# A nanobody against a DUF1844 domain-containing protein

The target is a DUF1844 domain-containing protein from Pseudomonadota.

Target sequence: MPEIESGTRARIAKFLPKALESAIASYQLFSEQNPEQNSVEFKKHQDACKVGIAHIELLVKLAKRTTSTDAKSDNKRSEKEILGLMETAQEEIEGYKNMAGI

Starting nanobody, numbered sequentially like the target: QVQLQESGGGLVQAGGSLRLSCAASGNTDGITIMGWYRQAPGKERELVAGITNDGNTKYADSVKGRFTISRDNAKNTVYLQMNSLKPEDTAVYYCAVRLGYTSIHSGEFNYWGQGTQVTVSS

Predicted starting complex, target first:
């Protein structure tokens, strides 16, 4: 993969914690199911969860490419936030895959 | 620790309106979802509406078009405007919040309010 320019990487690293937090929160809220759903609603719900998980996976991949560049102290607070969010994201991804049989 | 205080419940005639409020206090920095659940007699607790920090919302199908969730992030307060109330909306309504980081989530919302009764008479 080509290297991301340092200016673009810095912009991504600045907004990435919020984007990942928002994607995780949206998935968690959306994946809440009501009891006794009919089969049509269940399939629509599962398809939407798959989209939400794919979005989280994309952001995790982006985070892996942008968090290891600089050793400056300015990035330590943001890096800690991203690492915590990536751990939560990986738990949601794993939980979805176990439920979906993949 | 997060403390949740609900208000705005009560008795109302069918077709009427109520507005519920829930203020979160304490260590609120990590809250990413605030929501309302309800439990009617003889039924399981269900999500009524939830809202993320970015304003994304989800509603139970039974309340879409009648209920509106909103939040004031500066006050860490969530609101539920309930319009066109029906007797079927009678329940105890609970405020709940979820934290956005990994740590302690073994499967439920981290903090729950004590609940406020909403009763809709015909």
């Amino acid at each position: 993969m080509p290297e991301i320019e340092s200016g673009t990487r810095a912009r991504i690293a600045k907004f990435l914690p919020k984007a990942l937090e928002s994607a995780i929160a949206s998935y968690q809220l959306f994946s809440e199911q009501n009891p006794e759903q009919n089969s049509v609603e269940f399939k629509k719900h599962q398809d939407a969860c798959k989209v939400g998980i794919a979005h989280i996976e994309l952001l995790v991949k982006l985070a892996k490419r942008t968090t290891s560049t600089d050793a400056k102290s300015d990035n330590k607070r943001s890096e800690k936030e991203i690492l915590g969010l990536m751990e939560t994201a990986q738990e949601e991804i794993e939980g979805y895959k176990n439920m979906a049989g993949i | 620790q997060v403390q949740l205080q609900e208000s705005g419940g009560g008795l109302v005639q069918a077709g009427g309106s109520l507005r519920l409020s829930c203020a979160a206090s304490g260590n609120t920095d990590g809250i990413t979802i605030m929501g309302w659940y309800r439990q009617a007699p003889g039924k399981e607790r269900e999500l009524v509406a939830g809202i993320t920090n970015d304003g994304n919302t989800k509603y139970a199908d039974s309340v879409k078009g009648r209920f509106t969730i909103s939040r004031d992030n500066a006050k860490n307060t969530v609101y539920l405007q309930m319009n066109s109330l029906k007797p079927e909306d009678t329940a105890v309504y609970y405020c709940a919040v979820r934290l956005g980081y990994t740590s302690i989530h073994s499967g439920e919302f981290n903090y729950w309010g004590q609940g406020t009764q909403v009763t809709v008479s015909s």

Every structure and outcome here comes from computation, and none is a measurement of binding.

## CDR1 and CDR2

Q: The binder's Thr57, in CDR2, grazes target Leu29. How does Thr57→Ile compare with the baseline, the best design so far?

A: The two are about level by the score, so the baseline keeps Thr57. Isoleucine only brushes target Phe30, which suggests that this position lies at the margin of the interface.

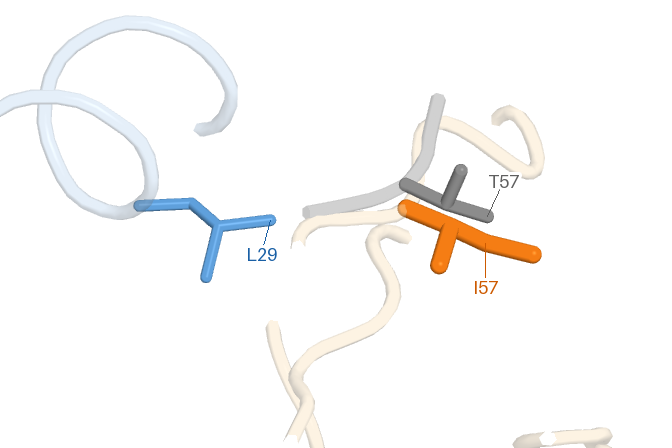
Thr57→Ile beside target Leu29, with the old side chain gray, the new one orange and target residues blue. The close-ups each come from a single predicted structure, whose polar contacts are dashed; the text follows the consensus of the predictions, so the two can differ.

Q: In CDR1, the binder's Ile33 rests against Ala25, Gln28 and Leu29 on a target helix. What does Ile33→Phe do?

A: The mutant underperforms badly in silico, and the model cannot place it reliably. A rigid aromatic ring is probably too bulky for the space isoleucine fills.

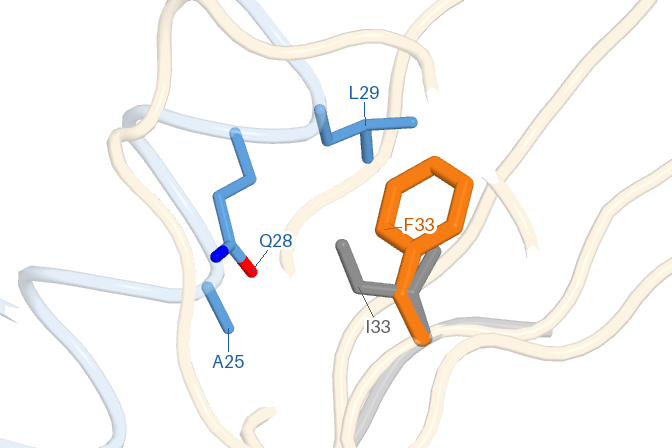
Ile33→Phe laid onto the baseline pose, with target Ala25, Gln28 and Leu29.

Q: Next door, the binder's Thr32 lies against target Glu21. What follows from Thr32→Asp?

A: This replacement is computed to be strongly unfavorable, and no dependable pose emerges. Aspartate would bring a negative charge close to that of Glu21, making repulsion a likely cause.

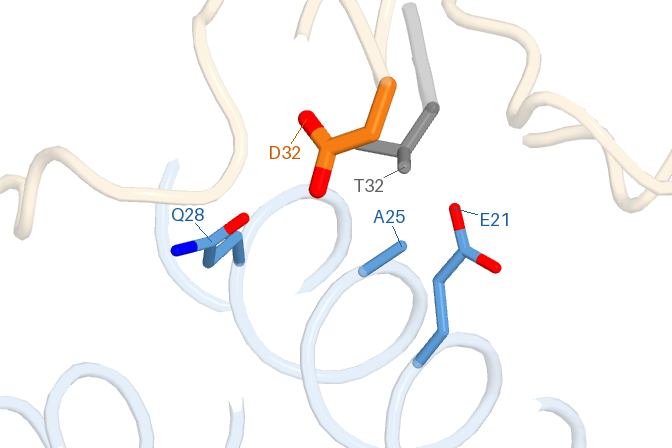
Thr32→Asp with target Glu21, Ala25 and Gln28.

Q: Ile33→Leu puts an isomer where the binder meets target Ala25, Gln28 and Leu29. How does it fare?

A: By the model, the mutant is less likely to bind, and its placement is uncertain. Leucine matches isoleucine in size and greasiness but branches farther from the backbone, so shape appears to matter.

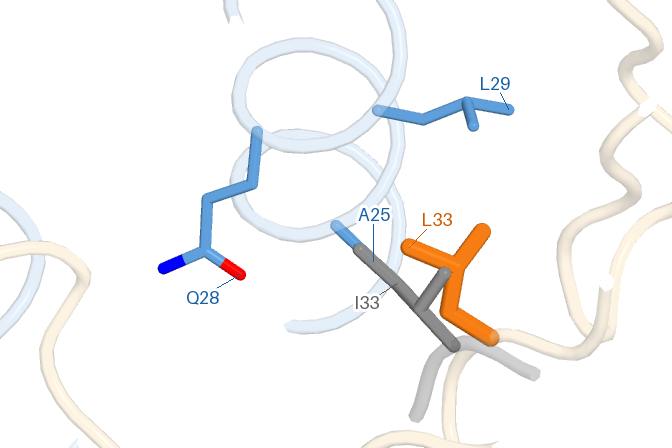
Ile33→Leu with target Ala25, Gln28 and Leu29.

Q: Ile33→Val keeps the branching at that same contact but removes a carbon. What is the result?

A: Valine is inferior by the score and yields no trustworthy pose. It may be too short to fill the space against the helix, so branching alone does not seem enough.

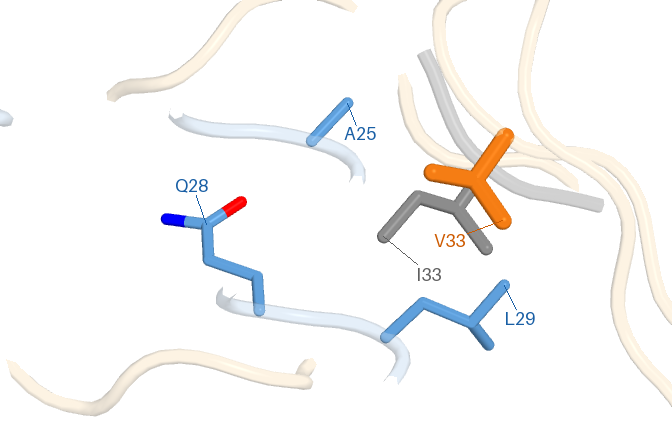
Ile33→Val with target Ala25, Gln28 and Leu29.

Q: The binder's Gly50, in CDR2, makes only slight contact with target Leu29. What happens with Gly50→Met?

A: The mutant is far less likely to bind, by the model, which finds no convincing arrangement for it. A slight contact need not mean spare room: the missing side chain may be what lets Leu29 approach.

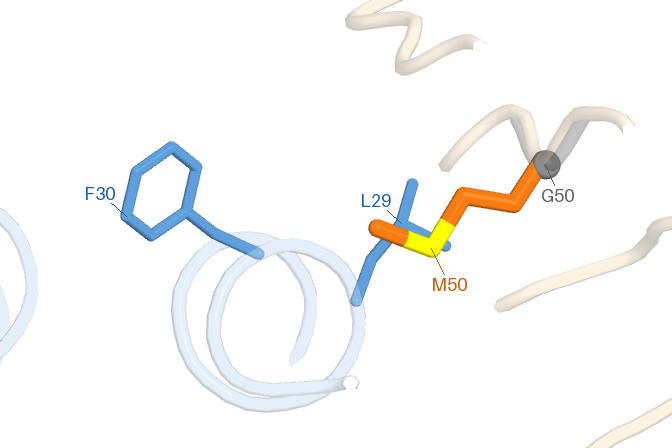
Gly50→Met laid onto the baseline pose, with target Leu29 and Phe30.

Q: Also in CDR2, the binder's Asn56 hydrogen-bonds to target Ser26. What comes of Asn56→Gln?

A: It outperforms the baseline in silico and is carried forward. Gln56 keeps the bond to Ser26 and also bonds to target Ser22. The extra methylene plausibly gives the amide a more useful reach along the helix.

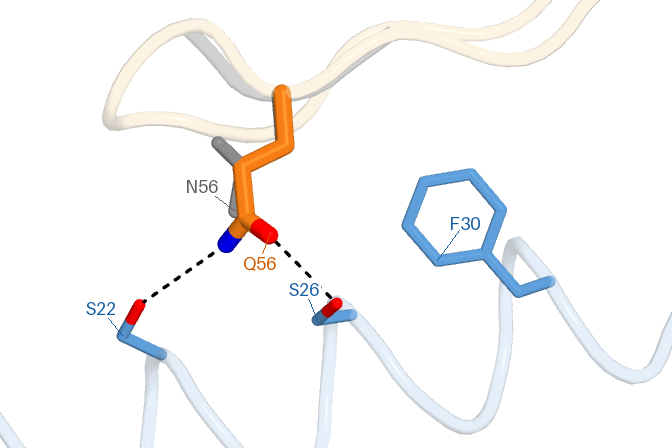
Asn56→Gln with target Ser22, Ser26 and Phe30.

Q: Gly50→Lys introduces a positive charge where the binder just skims target Leu29. How does the model respond?

A: The replacement is computed to be highly unfavorable, with no reliable pose. Neutral methionine and charged lysine both fare poorly, which points to crowding as the shared problem.

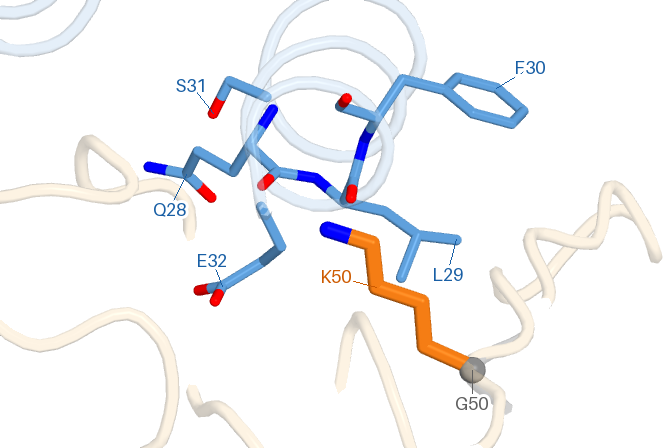
Gly50→Lys laid onto the baseline pose, with target residues Gln28 through Glu32.

## Around target Gln28 and Ala25

Q: The binder's Arg98, in CDR3, lies along target Gln28 and hydrogen-bonds to it. What is the effect of Arg98→Asp?

A: The mutant is far inferior by the score, and its position on the target is unresolved. Aspartate probably cannot match arginine's reach, and it reverses the charge near the target's acidic Glu32 and Glu92.

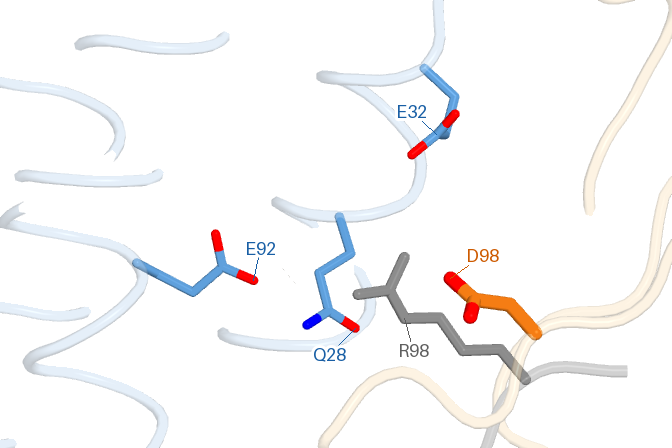
Arg98→Asp with target Gln28, Glu32 and Glu92.

Q: Arg98→Met offers a long, neutral side chain at the binder's contact with target Gln28. How does that compare?

A: It underperforms in silico, though less severely than aspartate, and again lacks a dependable pose. Length alone seems insufficient, so arginine's charge or hydrogen bonding probably contributes.

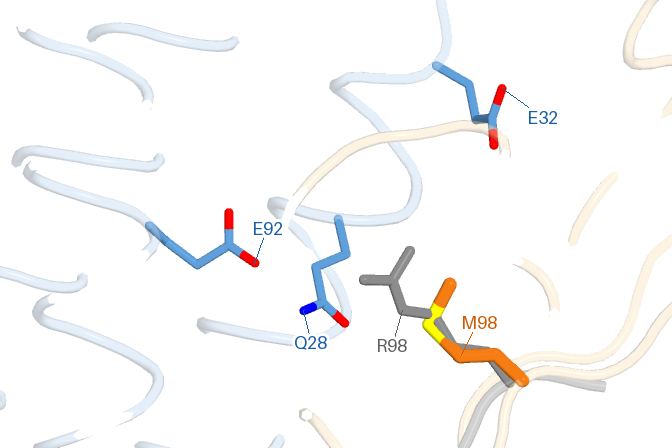
Arg98→Met with target Gln28, Glu32 and Glu92.

Q: Ile33→Gln makes the binder's contact with target Ala25, Gln28 and Leu29 polar. What does the model predict?

A: The mutant is predicted to be much less likely to bind and cannot be placed with confidence. An amide likely suits the nonpolar Ala25 and Leu29 poorly. Together, the replacements here suggest a need for both isoleucine's shape and its hydrophobicity.

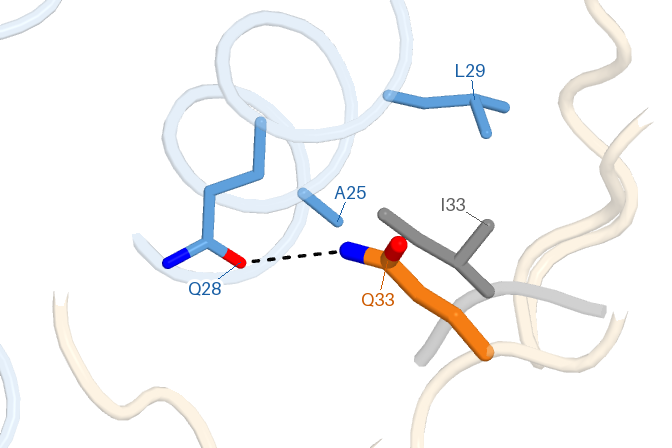
Ile33→Gln with target Ala25, Gln28 and Leu29.

Q: The binder's Thr52, in CDR2, sits against target Ala25. Where does Thr52→Arg lead?

A: It is computed to be very unfavorable, and no credible pose results. Alanine's small side chain lets a partner come close to the helix, probably leaving no room for a long, charged arginine.

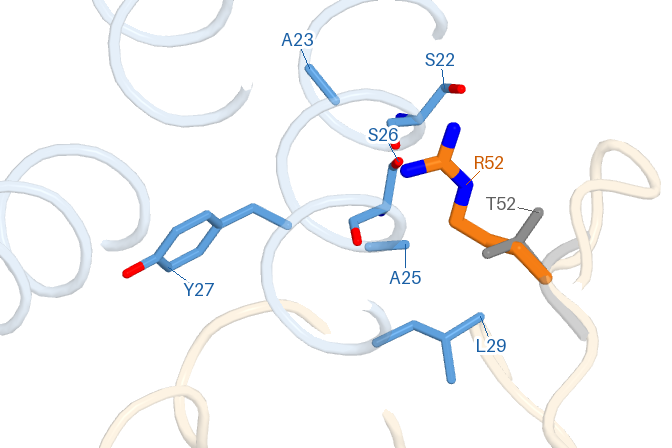
Thr52→Arg laid onto the baseline pose, with nearby target residues including Ser22, Ala25, Ser26 and Leu29.

## CDR2 and the target's serines

Q: The binder's Gln56 hydrogen-bonds to target Ser22 and Ser26. What does Gln56→Val change?

A: The mutant performs about the same in silico, and the baseline retains glutamine. Valine gives up the hydrogen bonds and leans on target Phe30 instead. Nonpolar contact apparently compensates, so the serine bonds are not the only workable arrangement here.

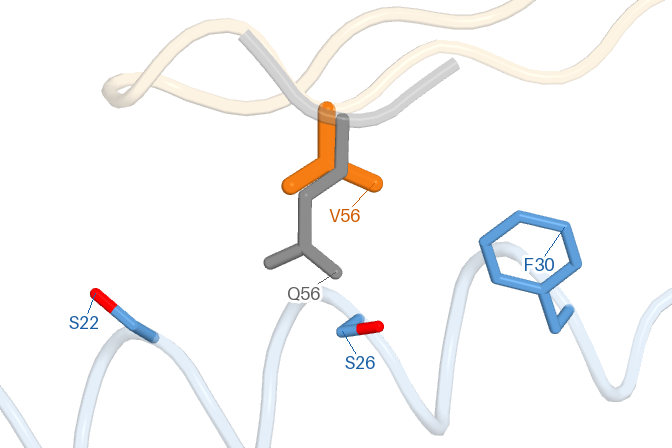
Gln56→Val with target Ser22, Ser26 and Phe30.

## Along CDR3

Q: The binder's His105 has no consistent contact with the target. How does His105→Tyr fare?

A: Tyrosine is superior by the score and joins the baseline. It hydrogen-bonds to target Tyr27 and nestles against Tyr27, Glu92, Gly95, Tyr96 and Met99. Its larger ring probably suits this partly aromatic patch, where Gly95 leaves room and the hydroxyl finds a partner. In the binder's framework, Lys43 also gains a salt bridge with target Glu36, and Glu46 meets target Pro35.

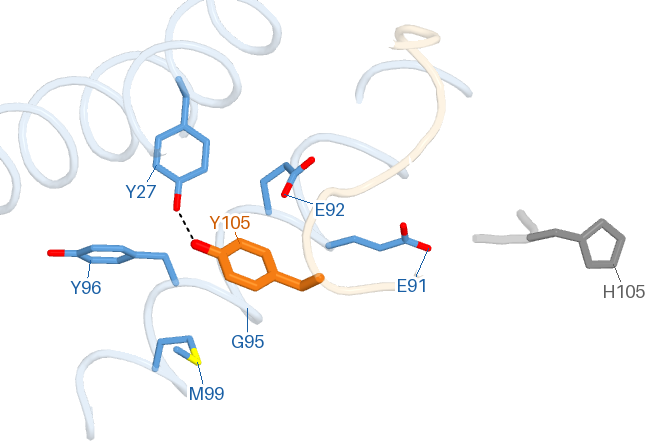
His105→Tyr, with the old binder laid onto the new pose, among target Tyr27, Glu91, Glu92, Gly95, Tyr96 and Met99.

Q: The binder's Gly100 lightly touches target Ile24 and Thr88. What happens with Gly100→Leu?

A: By the model, this mutant is more likely to bind, and it becomes the baseline. Leu100 settles against target Glu21 and Leu85, plausibly filling open space and covering nonpolar surface. Gly50 and Gly100 both make only faint contact, yet only this one appears to have room for a side chain.

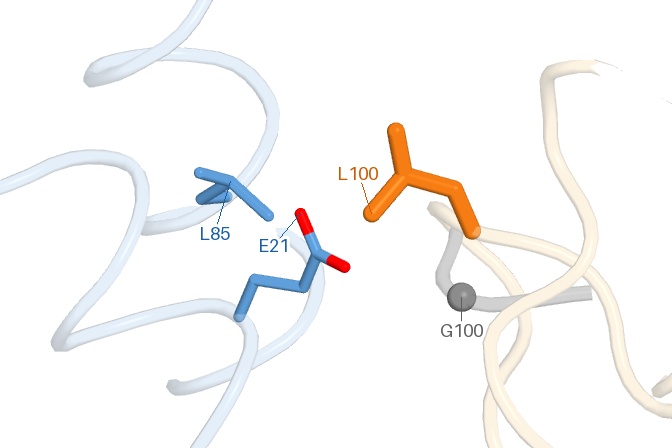
Gly100→Leu with target Glu21 and Leu85.

Q: The binder's Ser103 rests on target Glu91 and hydrogen-bonds to target Glu92. What follows from Ser103→Asp?

A: The mutant falls far below the baseline by the score, so serine stays. Asp103 holds no lasting target contact, probably because the glutamates repel it, and the pose shifts. The binder's Leu100 now meets target Ile24, but its Tyr37 stops packing against target Glu32, its Glu46 leaves target Pro35, and its Lys58 loses the hydrogen bond to the Glu32 backbone.

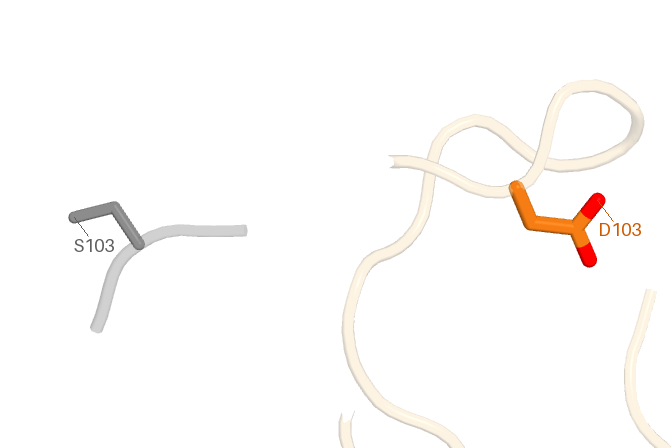
Ser103→Asp with the old binder laid onto the new pose and no target residue close enough to draw.

## What this target wants from a binder

The best design carries Asn56→Gln + Gly100→Leu + His105→Tyr. It far outperforms the starting nanobody in silico, although its predicted interface is only moderately confident.

Final sequence: QVQLQESGGGLVQAGGSLRLSCAASGNTDGITIMGWYRQAPGKERELVAGITNDGQTKYADSVKGRFTISRDNAKNTVYLQMNSLKPEDTAVYYCAVRLLYTSIYSGEFNYWGQGTQVTVSS

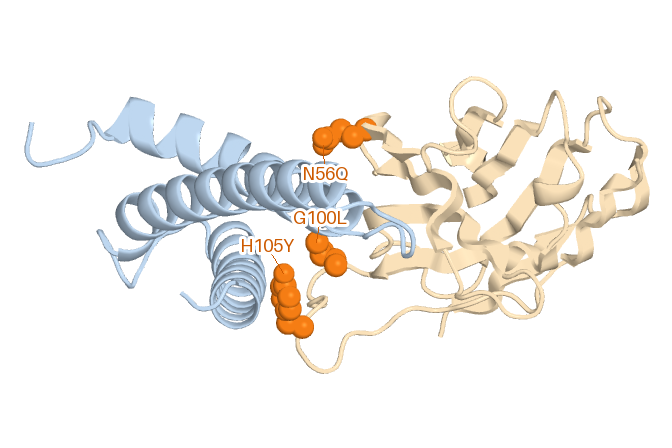
The final complex, with the target pale blue, the binder pale orange and the side chains that differ from the start as orange spheres.

Along the target helix from Glu21 to Phe30, the predictions favor a close fit from the binder: isoleucine at 33, glycine at 50, the compact threonine at 32 and 52, and arginine at 98 against target Gln28. Position 56 accepts either glutamine bonding to the target's serines or valine touching its Phe30, while 57 tolerates threonine or isoleucine.

In CDR3, they favor hydrophobic leucine at 100 against target Leu85, a small neutral hydrogen-bonder at 103 beside target Glu92, and tyrosine at 105 in the patch around target Tyr27 and Tyr96. The binder's Tyr37, Lys43, Glu46, Leu47 and Lys58 also engage the target loop spanning Glu32 to Glu36 in the model, but these positions remain untested.

The predictions disfavor long side chains at binder positions 50 and 52, reshaping Ile33 or making it polar, and giving up Arg98. They also weigh heavily against aspartate at 32, 98 and 103, each of which lies near target glutamates.